The target was a ketosteroid isomerase-like protein from Actinomycetes.

Target sequence: MNRATEALFERYHAAWVGHDPDAIAGMHSVGSVFHVHTGQEPAHGREAIRQSAAHVFELVPDLGFEPVSLRVGEDYWVAEWKMTGTTSAGVPVEIDLVDVVSVEDGLVAGKQSYVDGAAMRAAMGG

Starting nanobody, numbered sequentially along the chain: EVQLLESGGGEVQPGGSLRLSCAASGFTFSDYSMSWYRQAPGKQREWVSTILGAGAAFYAESVKGRFTISRDNAKNTLYLQMSSLRAEDTAVYYCATQSSSYINFRGGTDGDYWGQGTLVTVKP

Predicted starting complex, target first:
Amino acid sequence: MNRATEALFERYHAAWVGHDPDAIAGMHSVGSVFHVHTGQEPAHGREAIRQSAAHVFELVPDLGFEPVSLRVGEDYWVAEWKMTGTTSAGVPVEIDLVDVVSVEDGLVAGKQSYVDGAAMRAAMGG
Amino acid sequence: EVQLLESGGGEVQPGGSLRLSCAASGFTFSDYSMSWYRQAPGKQREWVSTILGAGAAFYAESVKGRFTISRDNAKNTLYLQMSSLRAEDTAVYYCATQSSSYINFRGGTDGDYWGQGTLVTVKP
Repeated sequence: MNRATEALFERYHAAWVGHDPDAIAGMHSVGSVFHVHTGQEPAHGREAIRQSAAHVFELVPDLGFEPVSLRVGEDYWVAEWKMTGTTSAGVPVEIDLVDVVSVEDGLVAGKQSYVDGAAMRAAMGG
Repeated sequence: EVQLLESGGGEVQPGGSLRLSCAASGFTFSDYSMSWYRQAPGKQREWVSTILGAGAAFYAESVKGRFTISRDNAKNTLYLQMSSLRAEDTAVYYCATQSSSYINFRGGTDGDYWGQGTLVTVKP
């Protein structure tokens, strides 16, 4: 029964779709880590995570996600997405990614995002 | 003895609306993610929409903004409200359960149980 973890996934995804950095950060544990593996430094703790999410929404104001797959365990999920949108500089975003998320005590304890680095650099220069 | 029974298909003019239903029995409906798929003549079956146990909904790009998936866990019923229908929406529509641990939004060949389908025809 993965209902609690699935329910957290549903709320967490809704916060990303709604571009709500405060809601995103509030669903992370105090010691949580959000790491996008493109050479960026990990964000440690809720405030850094809020700022990181807010920055992503600045770069891609129409950020969206097309679902590919979802695996939900008792204390984790793995979600494959196609990240979509247009950068503030007008560059189209179409980037394959996978999120590996750990859950502890009903909160996101860590989120590791692995992305197509060539596509990310092409869209964002980075 | 899981059973999924679709209904609500029929003929409709372009721009019209239909509401499909899927009556479920033989399992704890609220514990399962539920999906709609469709298959047009001569084409591969394609994913349309999925709704998770707590109600989060996902849509294929071709139907986003026109179709709404919903569920009534008290009635063990899955719905697909279709609007702004187009000729390319003509297909047999299938209700399916998804595995509780894995959802493939592209293919759904990992699904546990499938209904027999209901035909939707959008007139040219």

All structures and outcomes here were computed, and none came from measurement.

## Design 1: S101K and I103V

Swapping S101K and I103V into CDR3 gave a design that underperformed the starting baseline in silico. Binder S101 had made a backbone-to-backbone hydrogen bond with target V72, whereas K101 bonded to and lay against target N2. V103 kept isoleucine's backbone bond to target L70 but lost the packing there, plausibly because valine is shorter. Neither swap was kept.

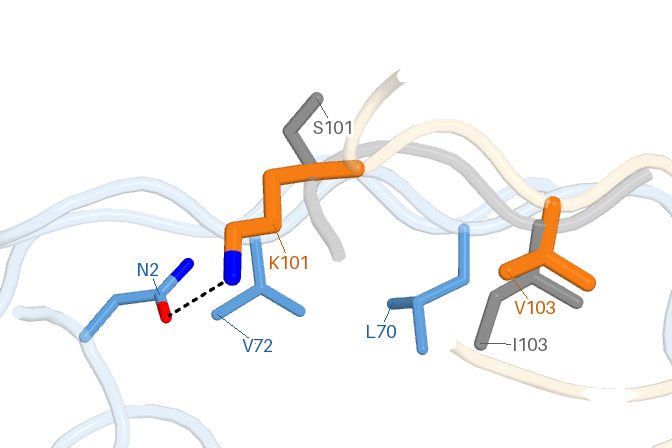
S101K and I103V, with old side chains in gray, new ones in orange, and target N2, L70 and V72 in blue. Here and below, any dashes link polar atoms that lie close in one sampled model; some don't hold up in repeat predictions, and the text doesn't count them.

## Design 2: A56G and F58Y

The CDR2 swaps A56G and F58Y underperformed the baseline and were dropped. Binder F58 had nestled among target F9, H13, P67 and W81; tyrosine retained only H13 and P67, perhaps because its hydroxyl suited this largely nonpolar patch poorly. G56 kept the backbone bond to target E10 without alanine's packing, while binder A54 and G55 lost their bonds to it.

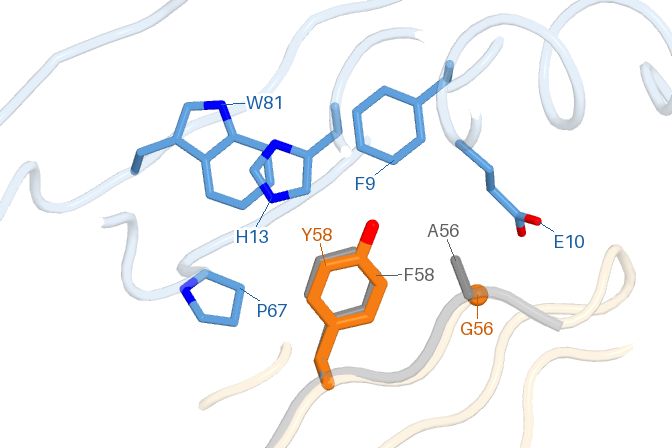
A56G and F58Y beside target F9, E10, H13, P67 and W81.

## Design 3: A54G and S100T

With A54G in CDR2 and S100T in CDR3, the design outperformed the baseline in silico and replaced it. G54 preserved the backbone hydrogen bond to target E10. T100 grazed target M1, E6 and V72, where serine had made no lasting contact. These small differences did not clearly explain the gain.

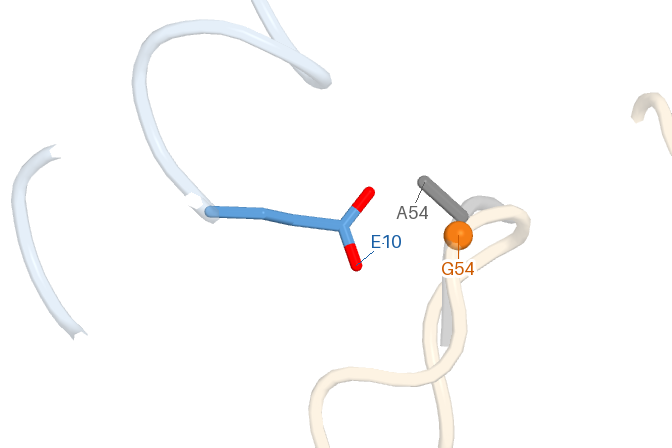
A54G next to target E10.

## Design 4: S30Y and S33K

S30Y and S33K, both in CDR1, performed on a par with the baseline and were not adopted. Binder position 30 only brushed target R3 with either side chain. K33 turned a faint contact with target E6 into a salt bridge, but a bridge between binder R106 and target E66 disappeared, possibly offsetting it.

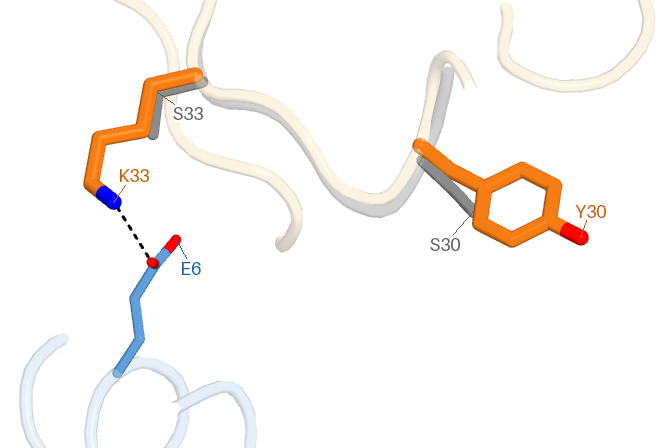
S30Y and S33K, shown with target E6.

## Design 5: S33K and G53K

Pairing S33K with the CDR2 swap G53K underperformed, leaving the baseline unchanged. K33 again formed a salt bridge with target E6. K53 rested against that glutamate but lacked glycine's backbone bond to it, and binder L52 lost its packing there. Since S33K had been tolerated in design 4, G53K seemed the likelier cause, though it was not tested alone.

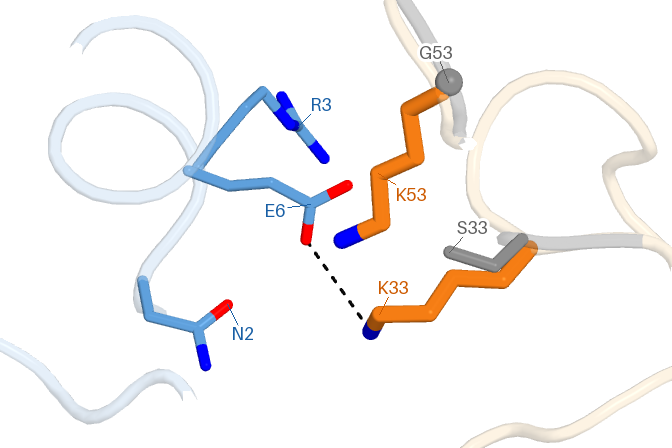
S33K and G53K near target N2, R3 and E6.

## Design 6: G53E and F105K

G53E in CDR2 and F105K in CDR3 underperformed by a wide margin and were discarded. Binder F105 had lain along target P67, V68, S69 and L70, pairing backbones with V68; lysine held no stable contact. E53 traded the backbone bond to target E6 for a salt bridge with target R71. The nanobody shifted, losing the bonds from its G55 and A56 to target E10 and from its R106 to target E66. Either new charge could have displaced it.

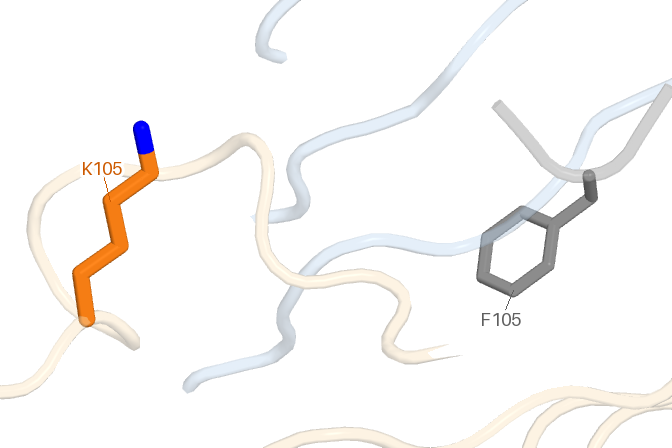
F105K, with the previous binder overlaid on the new pose and no target residue near enough to draw.

## Design 7: Y102D and F105I

The CDR3 pair Y102D and F105I underperformed the baseline in silico and was set aside. D102 replaced tyrosine's packing against target R71 with a salt bridge. I105 still touched target P67, S69 and L70, but lost both packing and backbone pairing with V68, perhaps because its branched shape fitted the strand less well. The bridge from binder R106 to target E66 also went.

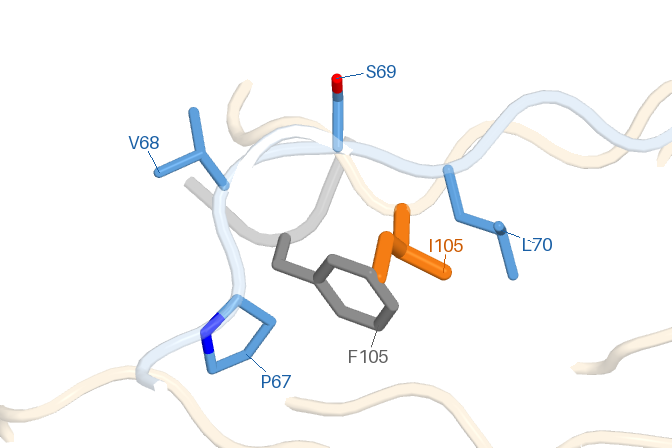
F105I alongside target P67, V68, S69 and L70.

## Design 8: S101G

S101G in CDR3 roughly matched the baseline, which stayed in place. Glycine made the same backbone-to-backbone bond with target V72, suggesting that the serine side chain contributed little. Binder G53 lost its backbone bond to target E6 at no evident cost.

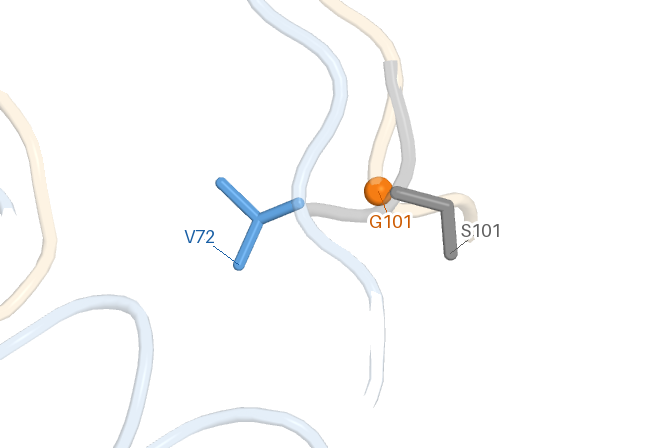
S101G opposite target V72.

## Design 9: F105L

On its own, the CDR3 swap F105L underperformed, so phenylalanine stayed. Leucine preserved the backbone bond with target V68 and the packing along P67, V68 and S69, but no longer reached target L70. Hydrophobicity alone was apparently insufficient: the broad aromatic ring probably covered this strand better.

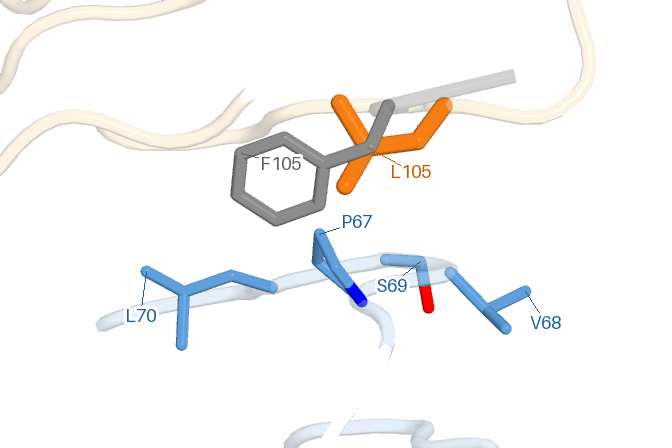
F105L against target P67, V68, S69 and L70.

## Design 10: G53T

G53T in CDR2 outperformed the baseline in silico and was carried forward. Glycine had offered target E6 only a backbone hydrogen bond; threonine bonded through its side chain and also packed against it. Binder S33 gained a hydrogen bond to the same glutamate, while binder L52 lost its packing there. Threonine likely suited the spot by combining a hydroxyl for the carboxylate with a compact surface for close contact.

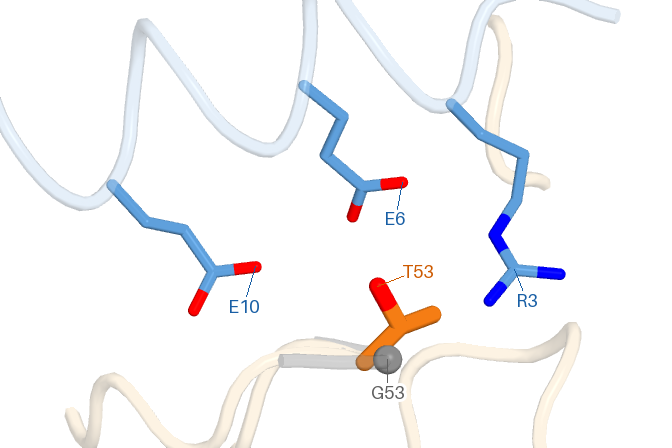
G53T among target R3, E6 and E10.

## Design 11: S33A and N104D

Together, S33A in CDR1 and N104D in CDR3 outperformed the baseline, and both were kept. A33 gave up serine's hydrogen bond to target E6, and D104, like asparagine, only skimmed target V68. Elsewhere, target E6 gained a backbone bond from binder T53, plus a hydrogen bond and packing from binder T100, while binder S101 lost its backbone pairing with target V72. The benefit may have come from this rearrangement, but could not be assigned to either swap.

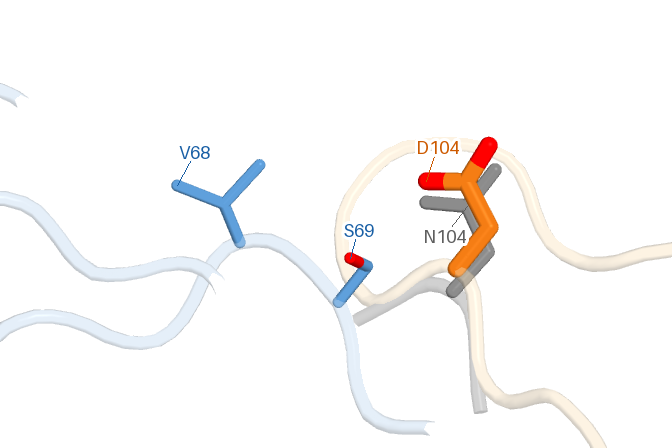
N104D near target V68 and S69.

## Design 12: A56S and T100L

The design carrying A56S in CDR2 and T100L in CDR3 underperformed and was not retained. S56 added a side-chain hydrogen bond to target E10, and binder Y102 gained packing with target S69. L100 still touched target E6 and paired backbones with target V72, but lost threonine's hydrogen bond to E6 and its packing against V72. Those losses may have outweighed the additions.

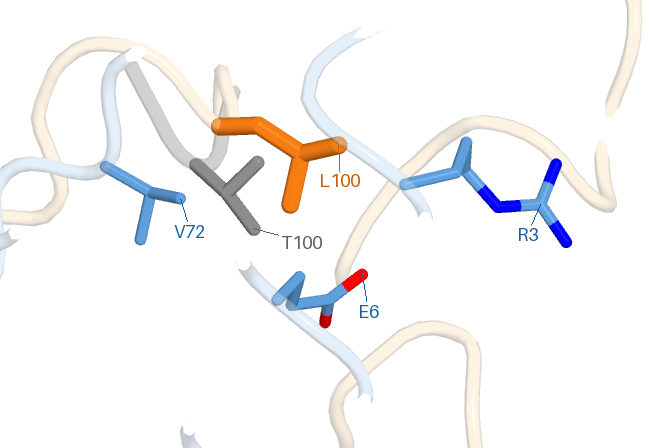
T100L with target R3, E6 and V72.

## Design 13: G54A and T100S

G54A and T100S, which restored starting residues in CDR2 and CDR3, underperformed in silico, so the baseline stood. A54 kept the backbone bond to target E10. S100 lost threonine's hold on target E6 and V72 and merely grazed M1, suggesting that threonine's methyl group helped seat the residue. Binder S101 regained its pairing with target V72, binder T53 lost its backbone bond to target E6, and binder R106 approached the similarly charged target K82.

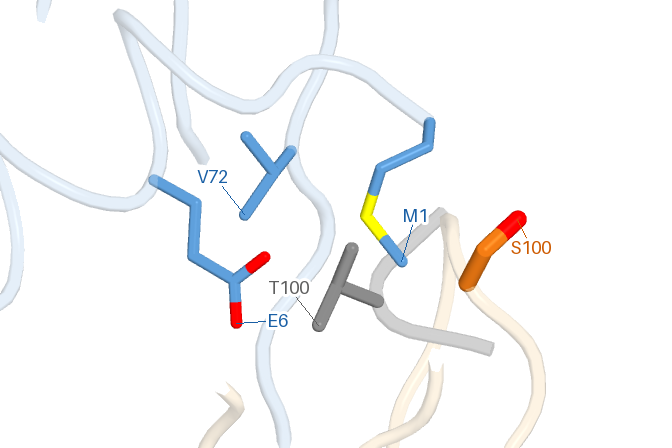
T100S beside target M1, E6 and V72.

## Design 14: T53K and G54I

The neighbouring CDR2 swaps T53K and G54I underperformed the baseline and were dropped. K53 lay against target R3 and E6, bonding to the backbone of R3 and, through its own backbone, to target E10. However, threonine's hydrogen bonds to E6 were gone. I54 kept the backbone bond to target E10 and added packing, while binder framework residue W47 lost contact with target P67. The bulkier pair seemingly could not make up for what it displaced.

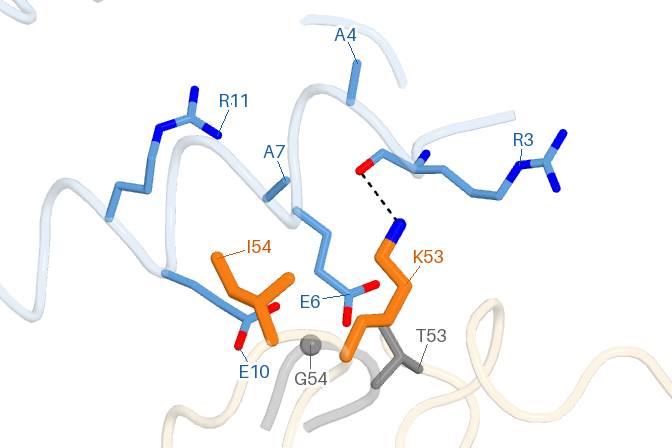
T53K and G54I facing target R3, A4, E6, A7, E10 and R11.

## Design 15: Y102F

Y102F in CDR3 came out about level with the baseline and was not taken up. Both rings rested against target R71, so the tyrosine hydroxyl appeared dispensable. Binder T53 lost its backbone bond to target E6 without a clear penalty.

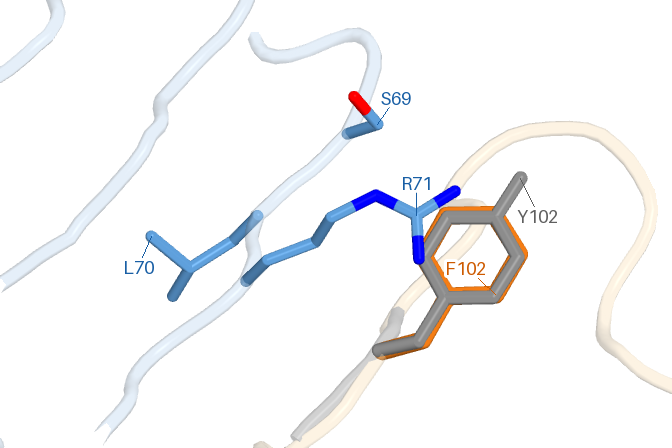
Y102F next to target S69, L70 and R71.

## The final design

Design 11 was the best overall, carrying S33A, G53T, A54G, S100T and N104D. It far outperformed the starting nanobody in silico, and its interface was predicted with confidence.

Final sequence: EVQLLESGGGEVQPGGSLRLSCAASGFTFSDYAMSWYRQAPGKQREWVSTILTGGAAFYAESVKGRFTISRDNAKNTLYLQMSSLRAEDTAVYYCATQSTSYIDFRGGTDGDYWGQGTLVTVKP

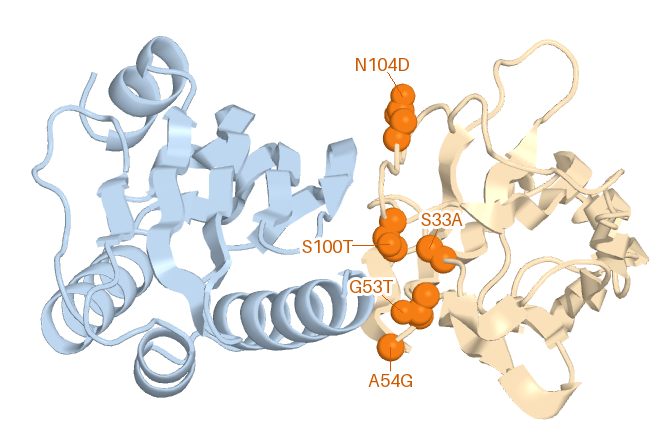
The whole final complex, with the target in pale blue, the binder in pale orange, and side chains changed from the start as orange spheres.

## What the predictions favored

Along the target's helix, the predictions favored compact residues that hydrogen-bonded to E6 and E10. Threonines at binder positions 53 and 100 engaged target E6, while the backbones of binder G54, G55 and A56 held target E10. Binder L52 covered target F9 and E10, and binder D31 formed a salt bridge with target R3.

Along the target's strand, they favored aromatic packing and backbone pairing. Binder F58 occupied the patch of target F9, H13, P67 and W81, and binder F105 spanned target P67 to L70. Either tyrosine or phenylalanine served at binder position 102, against target R71. The backbones of binder T100, I103 and F105 paired with target V72, L70 and V68, respectively.

The clearest thing to avoid was giving up the ring at binder position 105. Charged residues at 53, tyrosine at 58, and leucine or serine at 100 also appeared in underperforming binders, though always alongside another swap. No design whose swaps introduced a salt bridge outperformed its baseline, so close fit and preserved hydrogen bonds seemed to matter more to predicted binding than added charge pairs.